Q: The target is a TyrR-like helix-turn-helix domain-containing protein from Halomonas, possibly just one domain of it: MPSGSPAPLVAPLAPEENLKQYLERLECEALQALCHTLPSTYAIAKRLGISQSSVVRRLQRYGIKVTK

The binder is a nanobody that starts as: EVQLLESGGGLVQAGDSLRLSCAASGRTSRTFAMGWFRQAPGKEREFVAAIGLRNDNTYYADSVKGRFTISRDNAKNTVYLQMNSLKPEDTAIYYCAANLSPVVEDYYKAKAYAYWGQGTQVTVSS

The two are predicted to dock like this:
């Protein structure tokens, strides 16, 4: 419990968070995680099924740096 | 909920420096950015500076670049605004604010900030 329950797969909606903010947070967190594990925006684009330019725009929107 | 408490305001002379502090408490783990806004008499609240809490990227209004520095002490949930080379036009009530949005464009917009402090007065005499 949590030993008896699996952790949620999607972070819960926070108080004061509207749907737009919730979806933005989830997208930001996903991109952040992929930046830690994949070596380039091209690899991230392939993994997500979107264009590399779309990945770049989204990273800029959230202020995420691609490093390592 | 996040509670914000500003301190460090006061009366100073033009050219002086002043450091503002903003202590955050409560549920701070959901906050993506903290920022400073200011409001002079008869004017709208305007953006001053913000810091991204996940990456320490900093953002400034053009009017304060090179003079003001935003920073933080993560261990104490405290954000600072170091204000150097102060001018009479910097006179205002300074507000600390916290933002639940991860979108950098929203860091510049007062309406995007969910939590606000009560403000601290900064007065710069010539």
């Amino acid at each position: 419990m949590p030993s008896g329950s699996p952790a949620p797969l999607v972070a819960p909606l926070a108080p004061e968070e509207n749907l737009k903010q919730y979806l933005e947070r989830l997208e930001c967190e996903a991109l952040q995680a992929l930046c830690h594990t994949l070596p380039s925006t091209y690899a991230i684009a392939k993994r997500l099924g979107i264009s590399q330019s779309s990945v770049v725009r989204r990273l800029q929107r959230y202020g995420i740096k691609v490093t390592k | 909920e996040v509670q914000l408490l500003e301190s460090g305001g006061g009366l100073v002379q033009a050219g002086d420096s002043l450091r503002l502090s903003c202590a955050a408490s409560g549920r701070t783990s959901r906050t993506f950015a903290m920022g400073w806004f200011r409001q002079a008499p008869g004017k709208e609240r305007e953006f001053v500076a913000a810091i991204g809490l996940r990456n320490d990227n900093t953002y400034y209004a053009d009017s304060v670049k090179g003079r003001f520095t935003i920073s933080r002490d993560n261990a104490k949930n405290t954000v600072y605004l170091q204000m150097n080379s102060l001018k009479p036009e910097d006179t205002a009530i300074y507000y600390c604010a916290a933002n639940l949005s991860p979108v950098v464009e929203d860091y510049y917009k007062a309406k995007a900030y969910a939590y606000w402090g009560q403000g601290t007065q900064v007065t710069v005499s010539s």

Where does it sit on the target?

A: It is modelled against a helical surface rich in charged residues and the loops on either side. The structures are computed, and each outcome reflects a predicted interface rather than a measured affinity. Numbering is sequential along each chain, with no antibody scheme. Each step mutates the parent, meaning the best nanobody so far.

Q: Does R30S/V103P strengthen binding to the target?

A: No, predicted binding stays about the same, so the parent is kept. In CDR1, serine gives up arginine's contact with target A14 but removes a positive charge near target R25. In CDR3, proline meets target E24, R61 and Y62 as valine does, plausibly because both are compact and nonpolar.

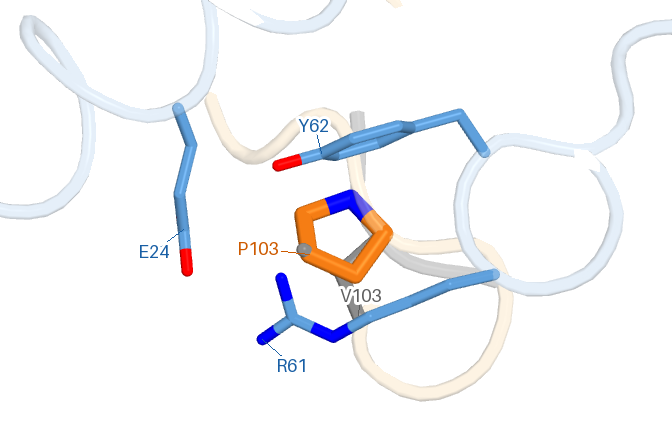
V103P beside target E24, R61 and Y62, with the old side chain gray, the new one orange and target residues blue. Dashes in these pictures mark polar contacts in a single prediction; some don't hold up in repeat predictions, and the text doesn't count them.

Q: Is F32Y/V104P likely to harm binding?

A: Yes, it is predicted to be very harmful, and no reliable complex emerges. In the parent, F32 rests on target R25, and V104 makes a backbone hydrogen bond with target R61. Proline lacks an amide hydrogen and could disrupt that pairing, though its effect cannot be separated from the tyrosine's.

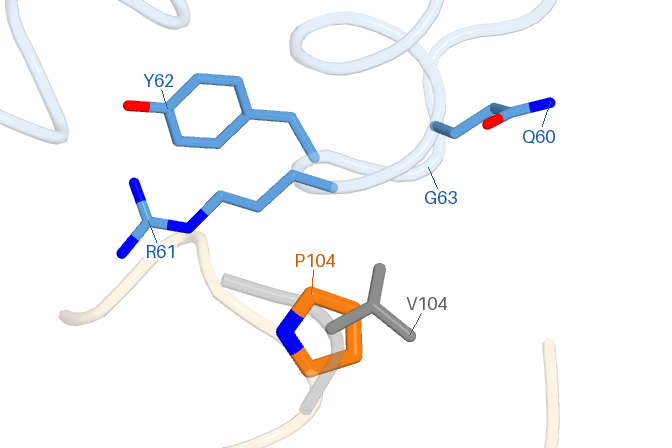
V104P with target Q60, R61, Y62 and G63.

Q: What does F32Q/D106K/A114K do to affinity?

A: It raises predicted affinity, and this becomes the parent. In CDR3, D106K replaces a negative charge near target E24 with a salt bridge to it, although target K20 is close. A114K adds a hydrogen bond to the backbone of target E16. In CDR1, glutamine only grazes target R25, while R30 gains a salt bridge with target E17. Better charge matching is a plausible reason, but no mutation is isolated.

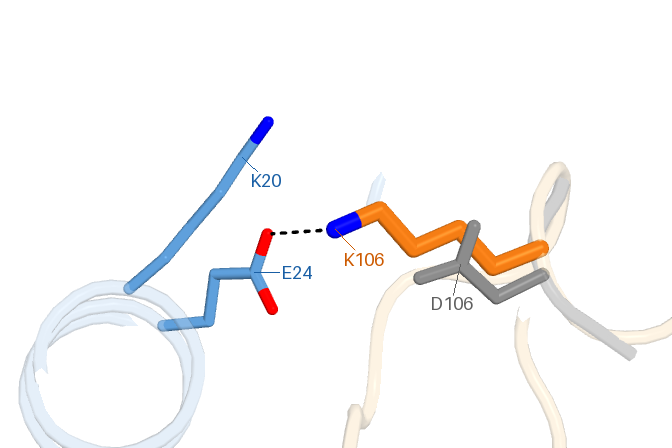
D106K with target K20 and E24.

Q: Does N57F/Y59N/V104I strengthen binding?

A: No, predicted binding gets weaker. The nanobody's I104 keeps the backbone bond with target R61 and reaches target G63. In CDR2, however, neither new residue holds a steady contact, and positions 55 and 57 lose their hydrogen bonds to the G63 backbone. A new bond from N55 to the backbone of target Y62 apparently does not compensate.

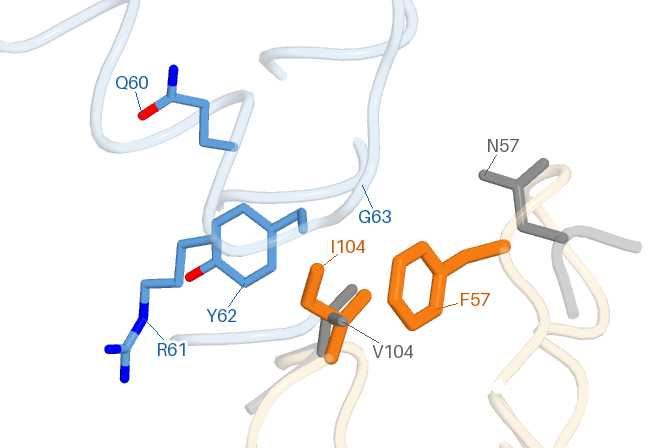
V104I and N57F with target Q60, R61, Y62 and G63.

Q: Is R30E/K106F likely to be harmful?

A: Yes, predicted binding is far weaker. The parent's R30 and K106 form salt bridges with target E17 and E24, respectively, and both disappear. Glutamate retains only the contact with target A14, and phenylalanine hardly reaches E24. This suggests that these acidic patches favor positive partners.

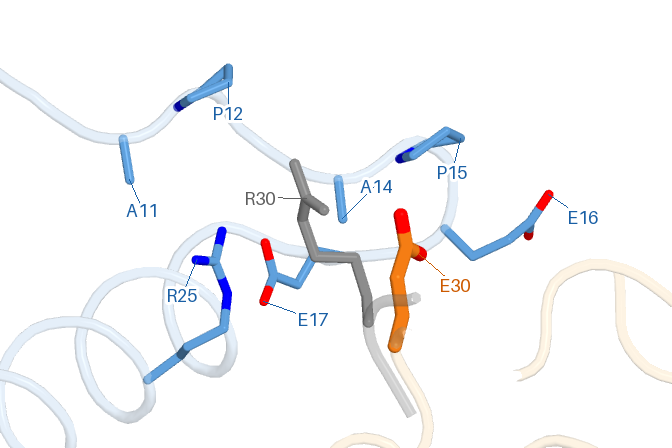
R30E with target P12, A14, E17, R25 and their neighbors.

Q: How does Q32F/A33T/V103A affect affinity?

A: It sharply reduces predicted affinity. Phenylalanine restores packing against target R25, and position 33 stays out of contact. Alanine at 103 keeps target R61 but loses E24 and Y62, so it may be too small to fill the space valine occupies.

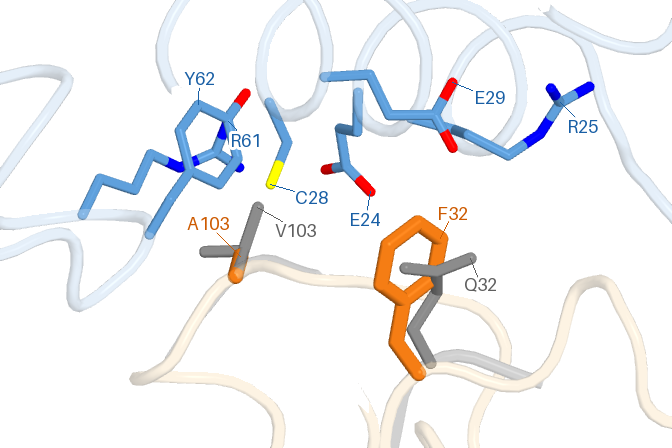
V103A and Q32F with target E24, R25, C28, E29, R61 and Y62.

Q: Does N55Q/N99G/A112E make binding stronger?

A: Yes, it strengthens predicted binding, and all three mutations carry forward. Position 55 trades a hydrogen bond to the backbone of target G63 for packing against target Q32 and I64, though N57 also loses its bond to G63. Glutamine's longer reach may help. Positions 99 and 112 have no steady target contact before or after, but could act indirectly.

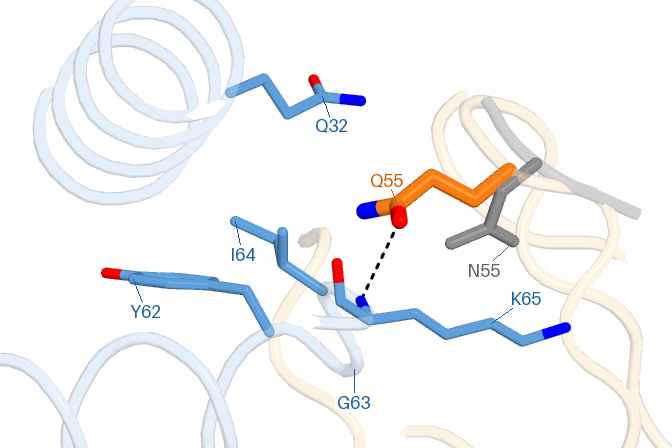
N55Q with target Q32, Y62, G63, I64 and K65.

Q: Is R30S/Q55G/V103P likely to hurt binding?

A: Yes, the prediction is far worse, with no dependable placement of the nanobody. R30S/V103P is neutral in the starting design, but this parent's R30 has a salt bridge with target E17 and a hydrogen bond to the backbone of target P12. Serine may now cost more, or glycine may remove needed packing against target Q32 and I64.

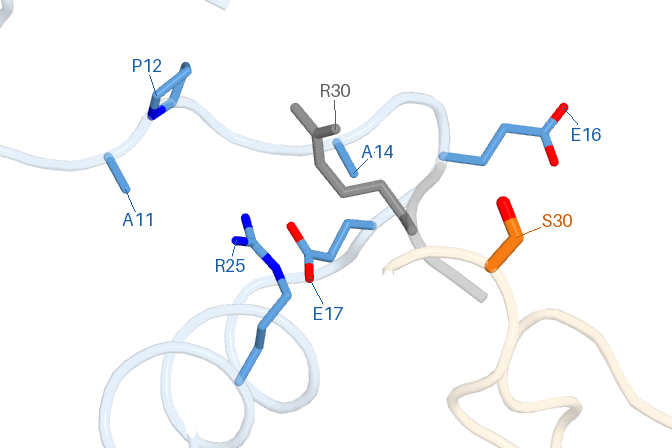
R30S with target A11, P12, A14, E16, E17 and R25.

Q: What does Q55T/P102I/V104W do to affinity?

A: It greatly reduces predicted affinity. Threonine loses target Q32 and I64, and isoleucine loses proline's contact with target R25, while tryptophan keeps the backbone bond with target R61. Elsewhere, the nanobody's R30 loses its bond to target P12 and its packing against A14 and E17. Bulkier CDR3 residues may shift the whole fit.

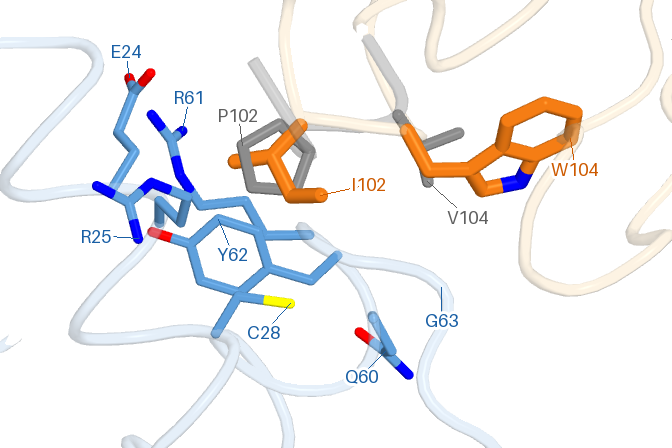
P102I and V104W with target E24, R25, C28 and Q60 through G63.

Q: Does R54F/Q55G/V103P strengthen binding?

A: No, predicted binding gets much weaker, and the complex is too uncertain to read new contacts from. The parent's R54 forms a salt bridge with target E29 and a hydrogen bond with target Q32, neither of which a phenylalanine side chain can supply. Yet Q55G/V103P also appears in an earlier losing step, so R54F may not be the cause.

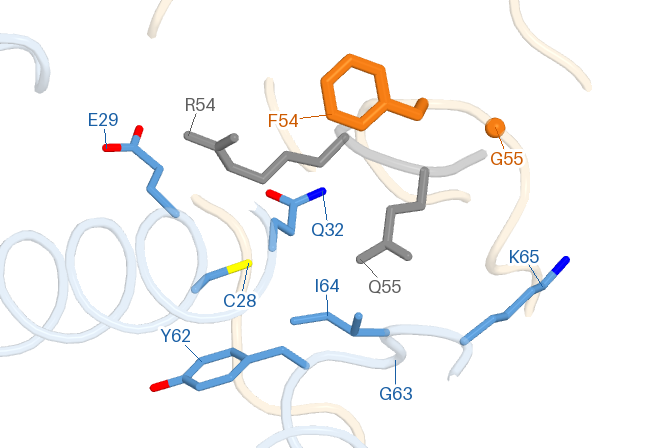
R54F and Q55G laid onto the parent's pose, with target C28, E29, Q32 and Y62 through K65.

Q: Is T31I/Y107F likely to be harmful?

A: No, it is predicted to be beneficial, and it becomes the parent. Neither position touches the target steadily before or after, so direct contacts do not explain the gain. CDR2 does adjust: R54 and Q55 now lie against target C28, N57 hydrogen-bonds to the backbone of target Y62, and Q55 leaves target I64.

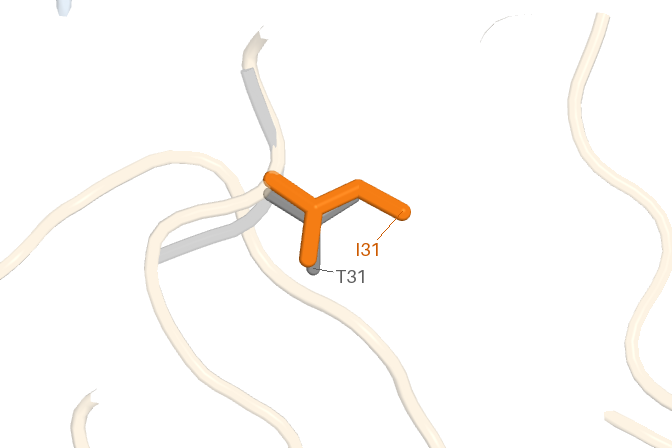
T31I, with no target residue near enough to be drawn.

Q: What happens to affinity with Q32R/V103D?

A: Predicted affinity falls steeply. Arginine gains a salt bridge with target E29 but brings positive charge against target R25. Aspartate loses valine's packing against target E24 and Y62 and puts a negative charge beside E24. Repulsion may contribute at both places, and the nanobody's R30 also loses its salt bridge with target E17.

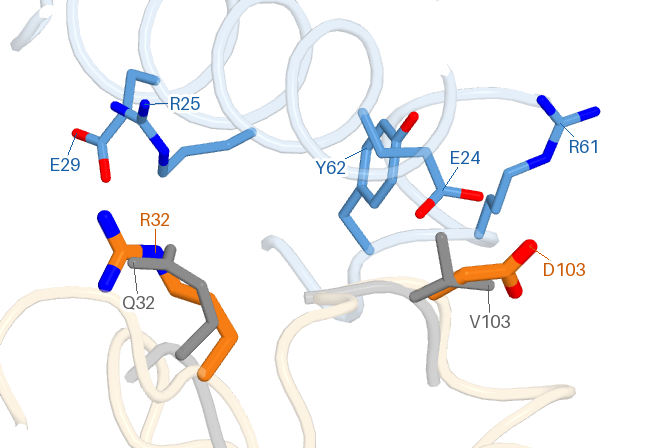
V103D and Q32R with target E24, R25, E29, R61 and Y62.

Q: Does R27V/N57E/K114R tighten binding?

A: No, predicted binding gets weaker. Valine gives up R27's salt bridge with target E16. Glutamate swaps hydrogen bonds to the backbone of target Y62 and G63 for a salt bridge with target K65, while R114 keeps lysine's bond to the E16 backbone. With R30's bridge to target E17 also gone, the losses seem to outweigh the new pairing.

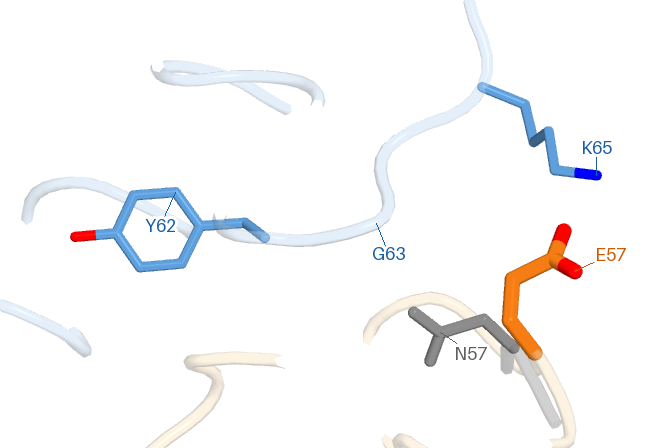
N57E with target Y62, G63 and K65.

Q: Is P102M/V104W/K106Y likely to harm binding?

A: Yes, severe harm is predicted, and no trustworthy arrangement emerges. The parent's P102 nestles among target E24, R25, C28 and Y62, while V104 lies against target R61 and Y62. Larger side chains may fit poorly there, and tyrosine cannot replace K106's salt bridge with target E24.

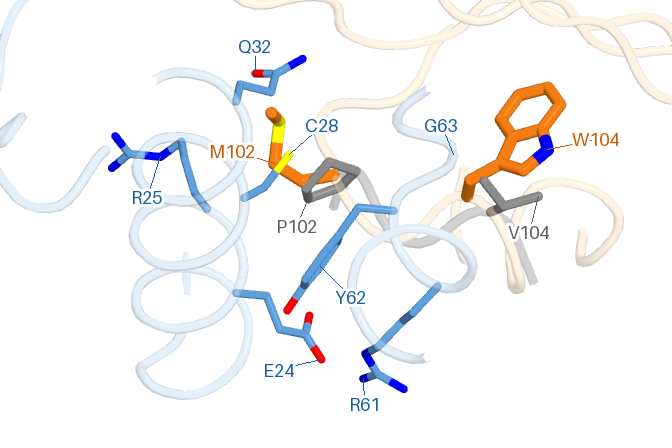
P102M and V104W with target E24, R25, C28, Q32, R61, Y62 and G63.

Q: What does R27K/R30H/P102L do to affinity?

A: It reduces predicted affinity by a wide margin. Lysine keeps the charge at 27 but not the salt bridge with target E16. Histidine touches only target A14, where arginine also reaches A11, P12, E17 and R25. Leucine loses proline's contact with target E24. Reach and shape seem to matter alongside charge.

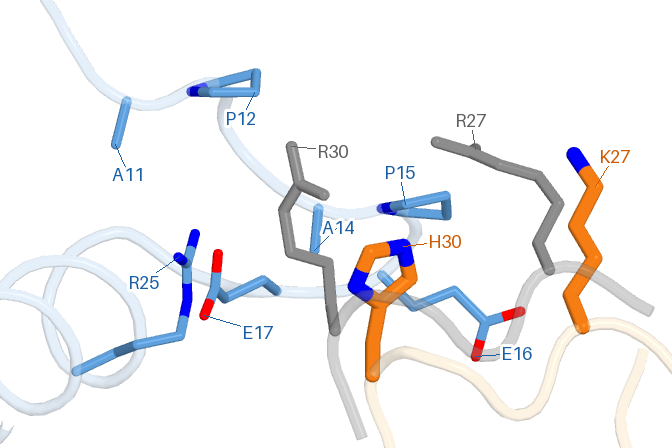
R30H and R27K with target A14, E16, E17, R25 and their neighbors.

Q: Does I31T/L100T/V103A strengthen binding?

A: No, predicted binding gets far weaker. Position 31 remains out of contact, and threonine at 100 keeps leucine's contacts with target E16 and E17 while hydrogen-bonding to target Q21. Alanine again loses target E24 and Y62, which makes it a suspect, though this step also undoes part of an earlier winning pair.

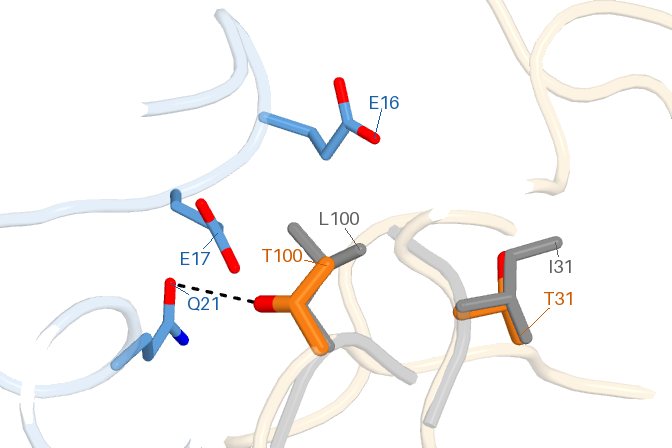
L100T and I31T with target E16, E17 and Q21.

Q: Is R30W/Q55W/V103K likely to be harmful?

A: Yes, a large loss is predicted. Tryptophan at 30 lies against target A14, P15 and R25 but lacks arginine's bonds to target P12 and E17. At 55, it covers target C28, Q32 and I64 without glutamine's bond to the Y62 backbone. Lysine keeps valine's contacts but sets a positive charge near target R61. Aromatic packing apparently cannot offset these costs.

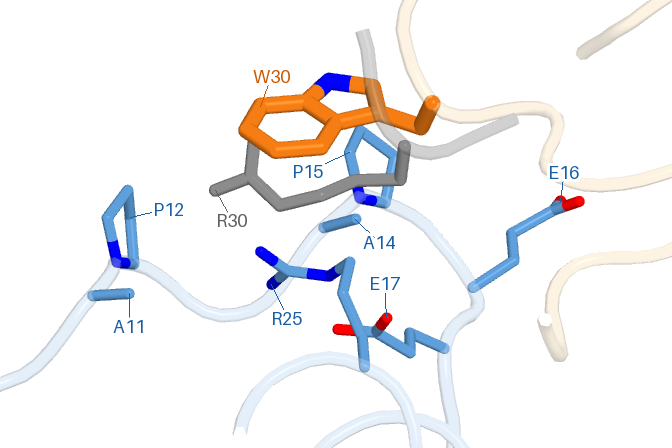
R30W with target P12, A14, P15, E17, R25 and their neighbors.

Q: How does R30N/Y59I/P102E change affinity?

A: It lowers predicted affinity greatly. Asparagine keeps only target A14 from arginine's network, and isoleucine loses tyrosine's faint touch on target G63. Glutamate at 102 loses contact with target E24, perhaps because it lacks proline's shape and carries the same charge as E24.

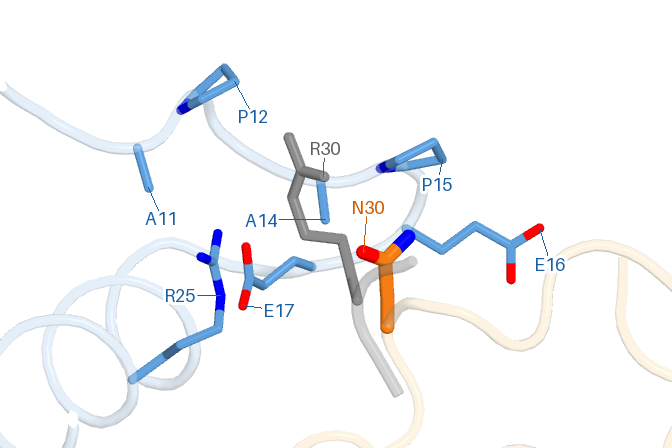
R30N with target P12, A14, E17, R25 and their neighbors.

Q: Which design is best overall?

A: The one carrying T31I/F32Q/N55Q/N99G/D106K/Y107F/A112E/A114K, which has a confidently modelled interface and is predicted to bind far better than the start. Its sequence is: EVQLLESGGGLVQAGDSLRLSCAASGRTSRIQAMGWFRQAPGKEREFVAAIGLRQDNTYYADSVKGRFTISRDNAKNTVYLQMNSLKPEDTAIYYCAAGLSPVVEKFYKAKEYKYWGQGTQVTVSS

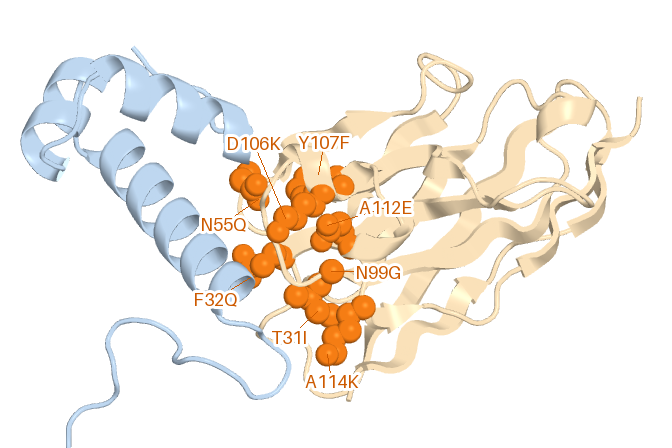
The whole final complex, with the target pale blue, the nanobody pale orange and side chains that differ from the start as orange spheres.

Q: What does this target want from a binder?

A: The predictions favor a compact, nonpolar CDR3 stretch. The nanobody's P102, V103 and V104 together cover target E24, R25, C28, R61 and Y62, with V104's backbone bonded to that of R61. Nearby, L100 rests against target E16, E17 and Q21.

Around that center, they favor long, positive side chains: R27 for target E16, R30 for target E17 and the loop before it, K106 for target E24, and K114 for the E16 backbone. In CDR2, they favor R54 against target C28 and E29, and the amides Q55 and N57 for the target backbone at Y62 and G63.

They disfavor designs that enlarge 102 or 104, put proline at 104, shrink or charge 103, put glycine at 55, or replace R30 once it pairs with target E17. Because the mutations come in groups, each of these preferences is an inference.